# Designing a minibinder against an SDR family oxidoreductase

The target is an SDR family NAD(P)-dependent oxidoreductase from Alphaproteobacteria.

Target sequence: MVSPSLQGRNVLVTGASRGIGYAAAVEAARRGAHVIALARTVSGLEKLDDEVKSAGGSVSLLPADLTDEASLTRLPAALEQRFERLDALVLNAGLLGPLTSIADLQGKEWHETFTTNLHANLALLKLLDPLLQRSEGARVVGVTSRAARVIKPFWGAYAASKAAFDALIQTYAAEQQGGLRANLLDPGPTATSMRKEAMPGEDPSTITPPDVVGARIADMLEPGFDAQGETVAVPRPEGK

Starting binder: MKEGMNREELKEYIIYLIGKMSEKNKEYQEELVSSEKFEKFLELEVDAVLEDGEDFDEREILEEFPNYFN

A model of the two together, with the target as the first chain:
């Protein structure tokens, strides 16, 4: 009997209540990982818990708001009480900011966009790096966007925050001297719910189901995935 | 997000929420909210909200929008 490929690994997924993060959490658990699912929305985390446990998998739920400094500060101690190391971190949180010209941007909206899309992820990397370094080969995946590279009018706050996030992950990757690998995933246009993929409201030829994206993220968590500082793209439906 | 919204009320709320993001560019706002892709996004998000119940966080709509329009 072949052991599940992520057996024995502790995998933290942010933004796990819906969409891409949910799908990544489900697939990592299906591959044998113990998933630590972090999100603000308890009902979405409870749905994840039900799905994972009904399939025989393992998950811990961590309701938290990553923009809340007190919650972030307590996170390492909370994890160390239950886990000796962290073997993977999926940074999936991201928020649409204002869709307006650069000249019309207001500082408050800009700041809020960066707080979620960049600063929270920086804080997580800093606080969790010691736990990640205890793994013999930790995997970090940052979920990015085409918006970071292919510029559109009015998307400036989101695009800038994701480009900064890309640079953050790439810098972290370049600093690693051991087995830790950090990479980015560009998911392409992704459906909002696994429950609605391909049946009455969705057509895979026009938008990617989140379980396809989740499977690709899980591939990047495998011990044998040894790319460093690279962006992996899920093929866009339009190109087929 | 108020408890008890029906499907049409939720659509109007989501249009309002996304519309605020583009309120300084009325032409782009109108182009966006009238698009077929946005209509599909609305149907999916309303389905999700109705299924999630009382503790729905409107920031999740802002989190899903850029992935859908990626």
């Amino acid at each position: 009997m072949v052991s599940p490929s992520l057996q024995g690994r502790n995998v933290l997924v942010t933004g796990a209540s819906r969409g891409i993060g949910y799908a990544a959490a489900v697939e990592a658990a299906r591959r044998g990982a113990h998933v630590i699912a972090l999100a603000r929305t308890v009902s979405g985390l409870e749905k994840l818990d039900d799905e994972v446990k009904s399939a025989g998998g393992s998950v811990s739920l961590l309701p938290a708001d990553l923009t809340d400094e007190a919650s972030l500060t307590r996170l390492p101690a909370a994890l160390e009480q239950r886990f000796e190391r962290l073997d993977a971190l999926v940074l999936n949180a991201g928020l649409l900011g204002p869709l307006t010209s650069i000249a019309d941007l207001q500082g408050k909206e800009w700041h809020e966009t960066f707080t979620t899309n960049l600063h929270a992820n920086l804080a997580l990397l800093k606080l969790l790096d010691p736990l990640l370094q205890r793994s013999e080969g930790a995997r970090v995946v940052g979920v990015t966007s085409r918006a970071a590279r292919v510029i559109k009018p009015f998307w400036g706050a989101y695009a800038a925050s994701k480009a900064a996030f890309d640079a953050l992950i790439q810098t972290y990757a370049a600093e690693q001297q051991g087995g830790l690998r950090a990479n980015l995933l560009d998911p392409g246009p992704t459906a909002t719910s696994m429950r609605k993929e391909a049946m009455p409201g969705e057509d895979p030829s026009t938008i990617t189901p989140p379980d396809v994206v989740g499977a690709r993220i899980a591939d990047m968590l495998e011990p044998g995935f040894d790319a460093q500082g690279e962006t992996v793209a899920v093929p866009r439906p339009e190109g087929k | 997000m108020k408890e008890g919204m029906n499907r049409e009320e939720l659509k109007e709320y989501i249009i309002y929420l996304i519309g605020k993001m583009s309120e300084k560019n009325k032409e782009y706002q109108e182009e966006l909210v009238s698009s077929e892709k946005f209509e599909k996004f609305l149907e999916l998000e309303v389905d999700a909200v109705l299924e999630d119940g009382e503790d729905f966080d409107e920031r999740e709509i802002l989190e899903e929008f850029p992935n859908y329009f990626n």

All structures and outcomes here are computed predictions, not experimental measurements.

## Binder helix 1 and the adjoining loop

Q: Binder Met21, in helix 1, rests against target Pro98. How does M21S compare in predicted affinity with the template, meaning the best design so far, initially the starting binder?

A: It falls far short. The candidate cannot be placed reliably on the target, so its contacts are unknown. Serine may be too short to cover this target loop.

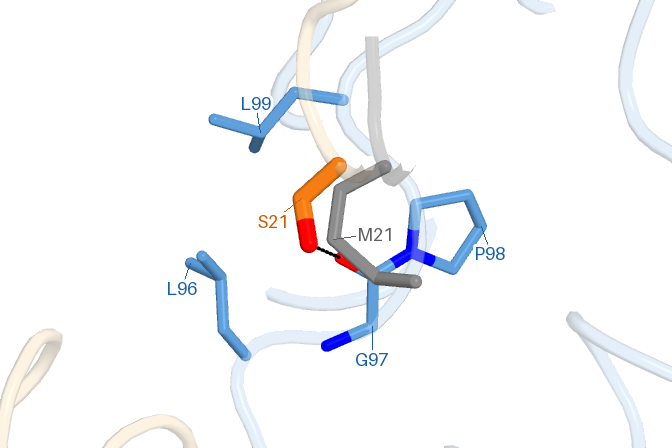
M21S beside target Leu96, Gly97, Pro98 and Leu99, with the old side chain gray, the new one orange and target residues blue. In every panel, a dashed line is a polar contact in that particular model; a bond that most other predictions lack is treated as absent in the text.

Q: Binder Lys24, in a loop, grazes target Asp104. How would K24H change engagement?

A: Predicted engagement is about the same, and the template stays. Histidine brushes target Thr100, Asp104 and Gln106, probably too lightly to matter.

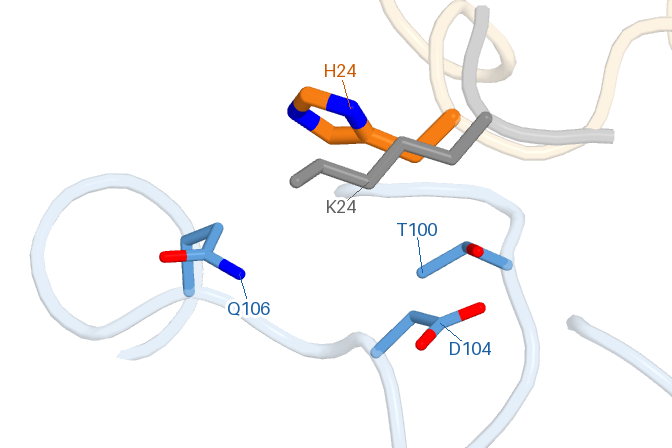
K24H with target Thr100, Asp104 and Gln106.

Q: K24G removes that same lysine side chain altogether. Is binding preserved, improved or reduced?

A: Preserved, in the prediction, and the template keeps lysine. Glycine skims target Thr100 and Asp104 while some salt bridges shift elsewhere. This side chain appears to contribute little.

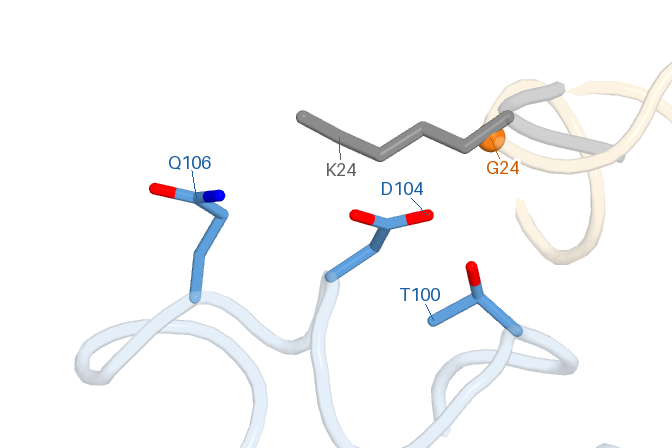
K24G with target Thr100, Asp104 and Gln106.

## Binder helices 3 and 4 and their connecting loop

Q: Binder Glu45, in helix 3, forms a salt bridge with target Arg18. Does E45N loosen the binder's hold?

A: Yes, the predicted hold is reduced. Asparagine hydrogen-bonds to Arg18, but a neutral amide probably cannot replace the attraction between opposite charges.

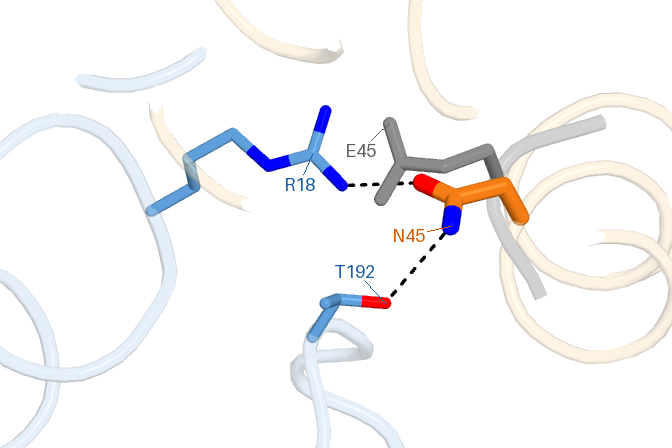
E45N with target Arg18 and Thr192.

Q: Binder Tyr68, in helix 4, lies against target Ala191, Thr192 and Ile207. In brief, what is the effect of Y68I on binding?

A: Strongly negative, as modelled. Isoleucine retains only the Ile207 contact, and binder Asn70 loses hydrogen bonds to target Asp186 and Arg236. The larger tyrosine may both cover this patch and position the binder's C-terminus.

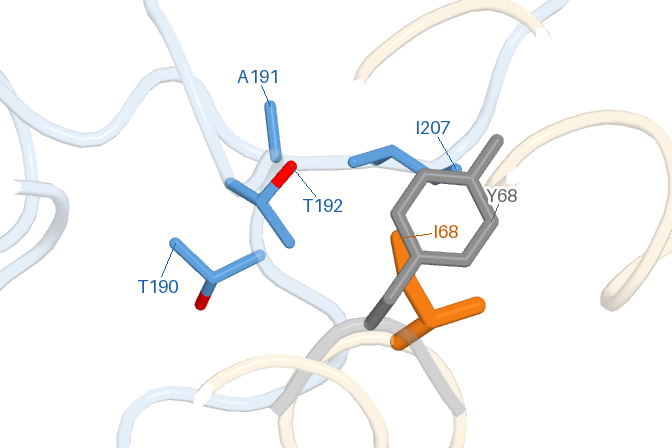
Y68I with target Thr190, Ala191, Thr192 and Ile207.

Q: Binder Asp55, in a loop, sits against target Ser43 and hydrogen-bonds to its side chain and backbone. How does D55N compare with the template in affinity?

A: It is predicted to match the template closely and is not adopted. Asparagine only grazes target Thr41 and Ser43, suggesting that the aspartate's hydrogen bonds bring little net benefit.

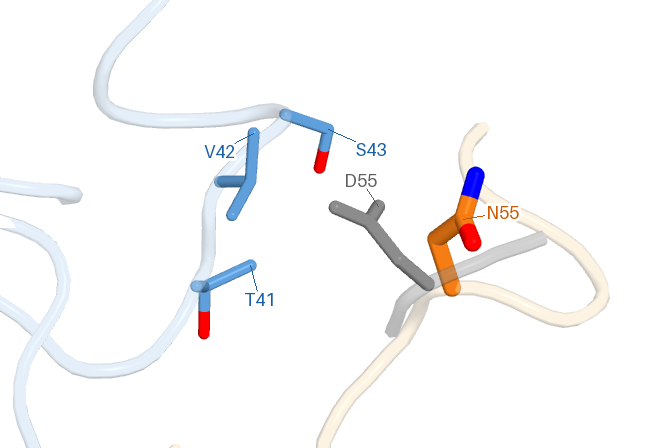
D55N with target Thr41, Val42 and Ser43.

Q: Binder Lys37, in helix 3, makes glancing contact with target Pro189. How would K37E change engagement?

A: It strengthens predicted engagement, and this candidate becomes the template. Glutamate forms a salt bridge with target Lys240, whose charge would repel a lysine. That pairing likely outweighs the losses elsewhere: binder Glu60's salt bridge to target Arg18 and binder Tyr68's contact with target Ala191.

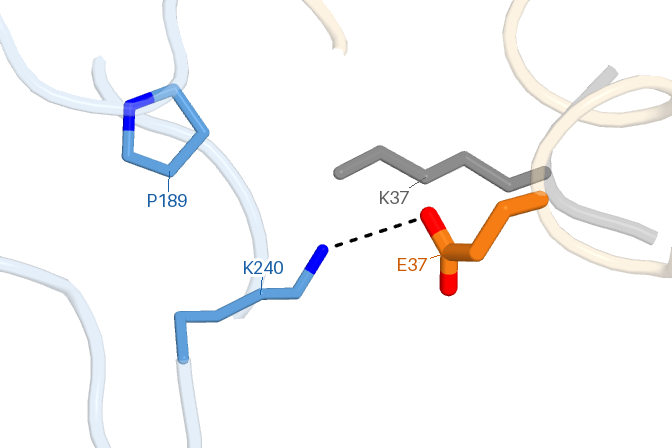
K37E with target Pro189 and Lys240.

Q: Binder Pro66, in helix 4, nestles against target Leu96 and Tyr158. Is binding preserved, improved or reduced following P66A?

A: Improved, by prediction, so P66A joins K37E in the template. Alanine keeps both partners. Among several gains and losses elsewhere, binder Leu62 meets target Leu96, and binder Glu64 forms a salt bridge with target Arg18. Alanine suits a helix better than proline and may let this segment settle more favorably.

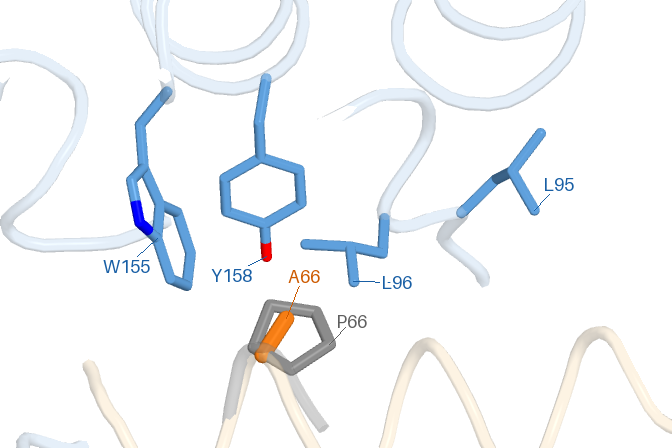
P66A with target Leu95, Leu96, Trp155 and Tyr158.

Q: In this template, binder Tyr68 leans on target Ile207. Does Y68H loosen the binder's hold?

A: Yes, the computed hold is greatly reduced. Histidine keeps that contact and makes a backbone hydrogen bond with target Thr190, but other links disappear, including binder Asn70's bond to target Asp186. Isoleucine loses that bond too, suggesting that neither smaller residue supports the C-terminus as tyrosine does.

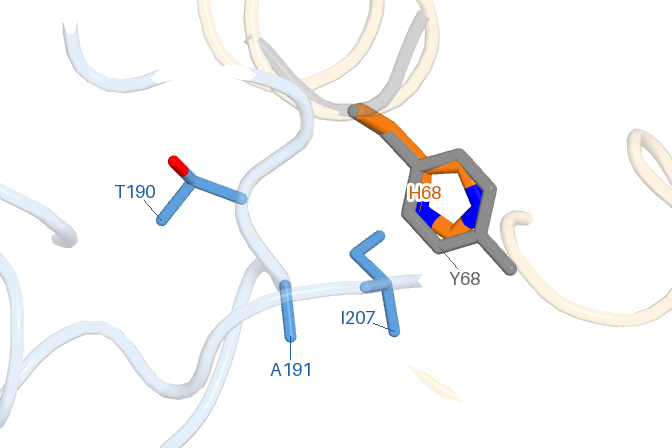
Y68H with target Thr190, Ala191 and Ile207.

## Around target Leu99, Ser43 and Arg18

Q: Binder Ser22, in helix 1, touches target Leu99. What is the effect of S22Y on binding?

A: Negative, the prediction says. Tyrosine still touches Leu99 and neighboring contacts form, but binder Tyr28 loses its hydrogen bond to target Trp155. The bulky ring may nudge this region out of position.

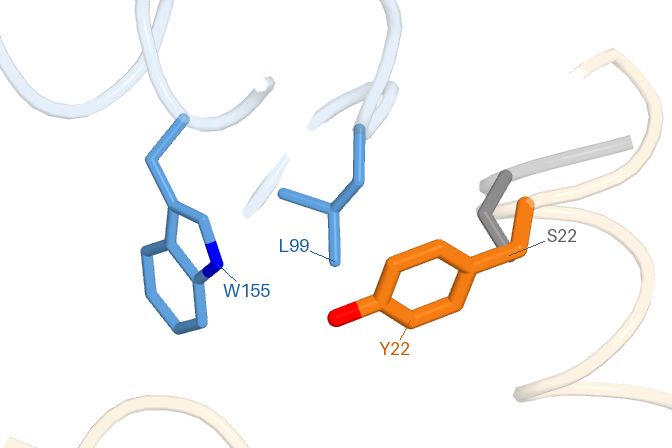
S22Y with target Leu99 and Trp155.

Q: Binder Phe56, in a loop, has no lasting contact with the target. How does F56V compare with the template in affinity?

A: The two are predicted to be about equal, so phenylalanine stays. Valine also finds no stable partner, which probably explains the tolerance.

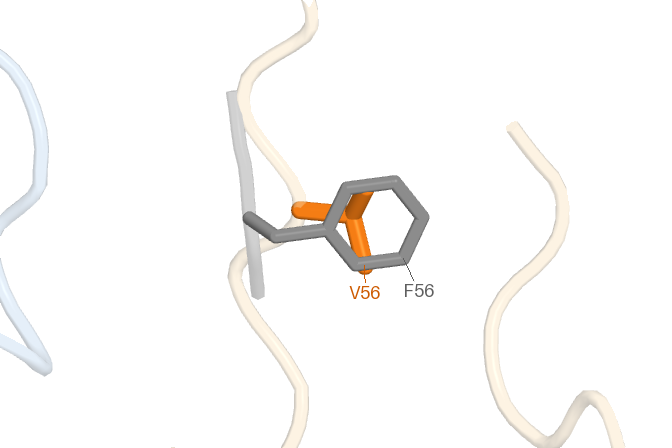
F56V, with no target residue near enough to be drawn.

Q: Binder Val49, in helix 3, just reaches target Arg18. How would V49L change engagement?

A: Modelled engagement is essentially unchanged, and valine stays. Leucine meets Arg18 just as faintly, so the extra carbon apparently adds no useful packing.

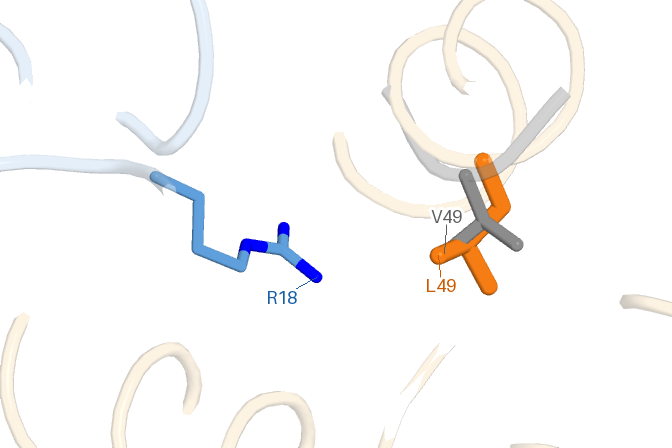
V49L with target Arg18.

## The target loops bearing Leu96 and Trp155

Q: Binder Phe65, in helix 4, presses against target Leu96 and Trp155. Is binding preserved, improved or reduced following F65S?

A: Predicted binding is sharply reduced. Serine loses Trp155 and scarcely reaches Leu96, and more distant contacts also vanish. A small polar group presumably cannot span these hydrophobic side chains as the ring does.

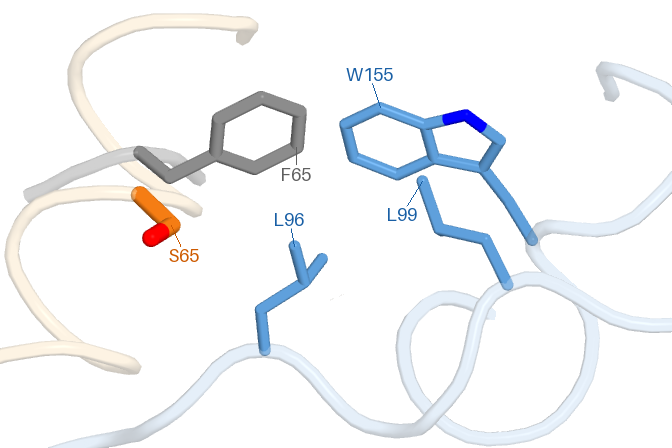
F65S with target Leu96, Leu99 and Trp155.

Q: Binder Met21 now shares a backbone hydrogen bond with target Leu99. Does M21Q loosen the binder's hold?

A: No, the expected hold is about the same, and methionine stays. Glutamine keeps the bond and also lies against Leu99. Unlike serine, tried on the starting binder, it is close to methionine in length, which may be enough.

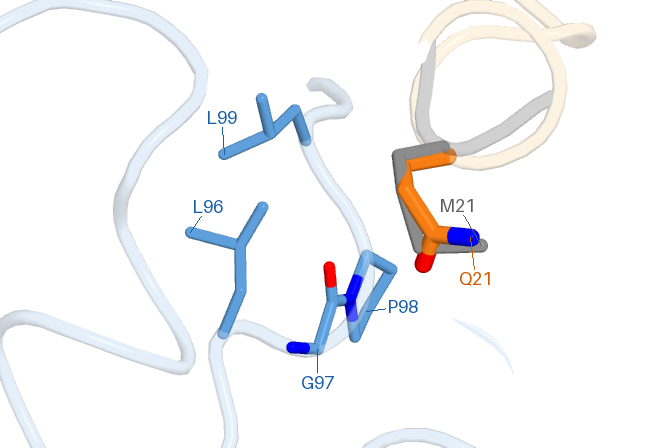
M21Q with target Leu96, Gly97, Pro98 and Leu99.

Q: M21E puts glutamate at that same binder position beside target Leu99. What is its effect on binding?

A: Negative, as computed. Glutamate keeps the backbone bond and touches target Pro98, so the contacts do not explain the decline. Since glutamine is tolerated, the cost may come from partly burying a charge.

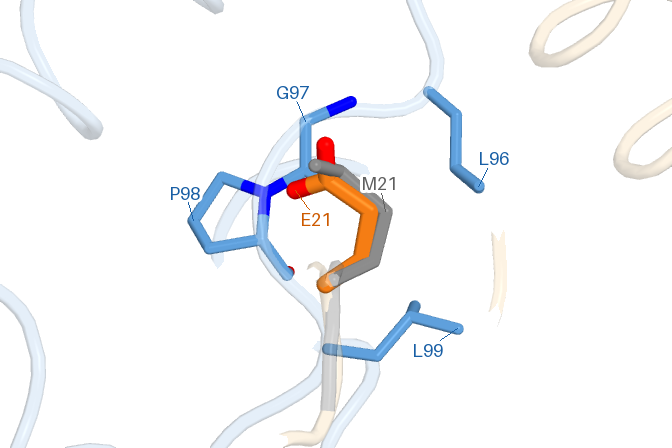
M21E with target Leu96, Gly97, Pro98 and Leu99.

Q: Binder Tyr28, in helix 2, rests on target Leu99 and Phe154 and hydrogen-bonds to target Trp155. How does Y28H compare with the template in affinity?

A: It falls short in predicted affinity. Histidine retains only the Phe154 contact, probably because it lacks the reach of tyrosine's ring and hydroxyl.

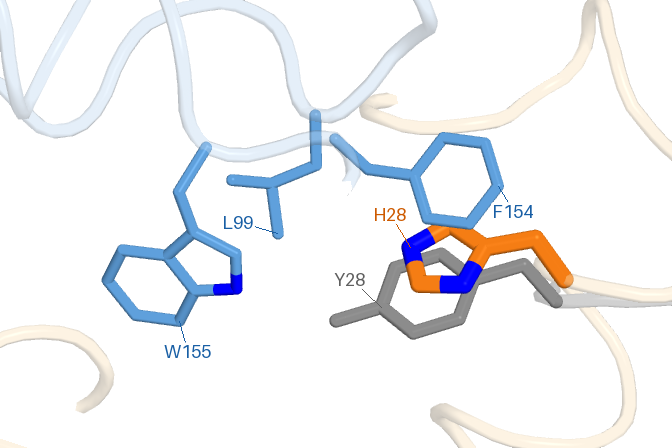
Y28H with target Leu99, Phe154 and Trp155.

## The whole interface

The best design carries the substitutions K37E and P66A and is predicted to bind far better than the starting binder.

Final sequence: MKEGMNREELKEYIIYLIGKMSEKNKEYQEELVSSEEFEKFLELEVDAVLEDGEDFDEREILEEFANYFN

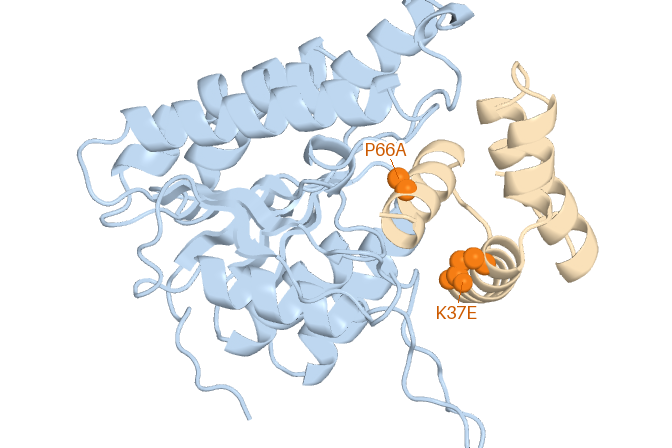
The final complex, with the target pale blue, the binder pale orange and the side chains changed by K37E and P66A as orange spheres.

The predictions favor large aromatic side chains at three binder positions: Phe65 against target Leu96 and Trp155, Tyr68 against target Ile207, and Tyr28 among target Leu99, Phe154 and Trp155. They also favor glutamates at binder positions 37 and 45, facing target Lys240 and Arg18. Elsewhere in the binder, they prefer alanine to proline at 66, a long uncharged side chain at 21, and serine to bulky tyrosine at 22.

The substitutions tried at binder positions 24, 49, 55 and 56 make little predicted difference. The changes to avoid, by these predictions, are shrinking the three aromatic anchors, removing the charge at 45, crowding position 22, and placing a very short or acidic residue at 21.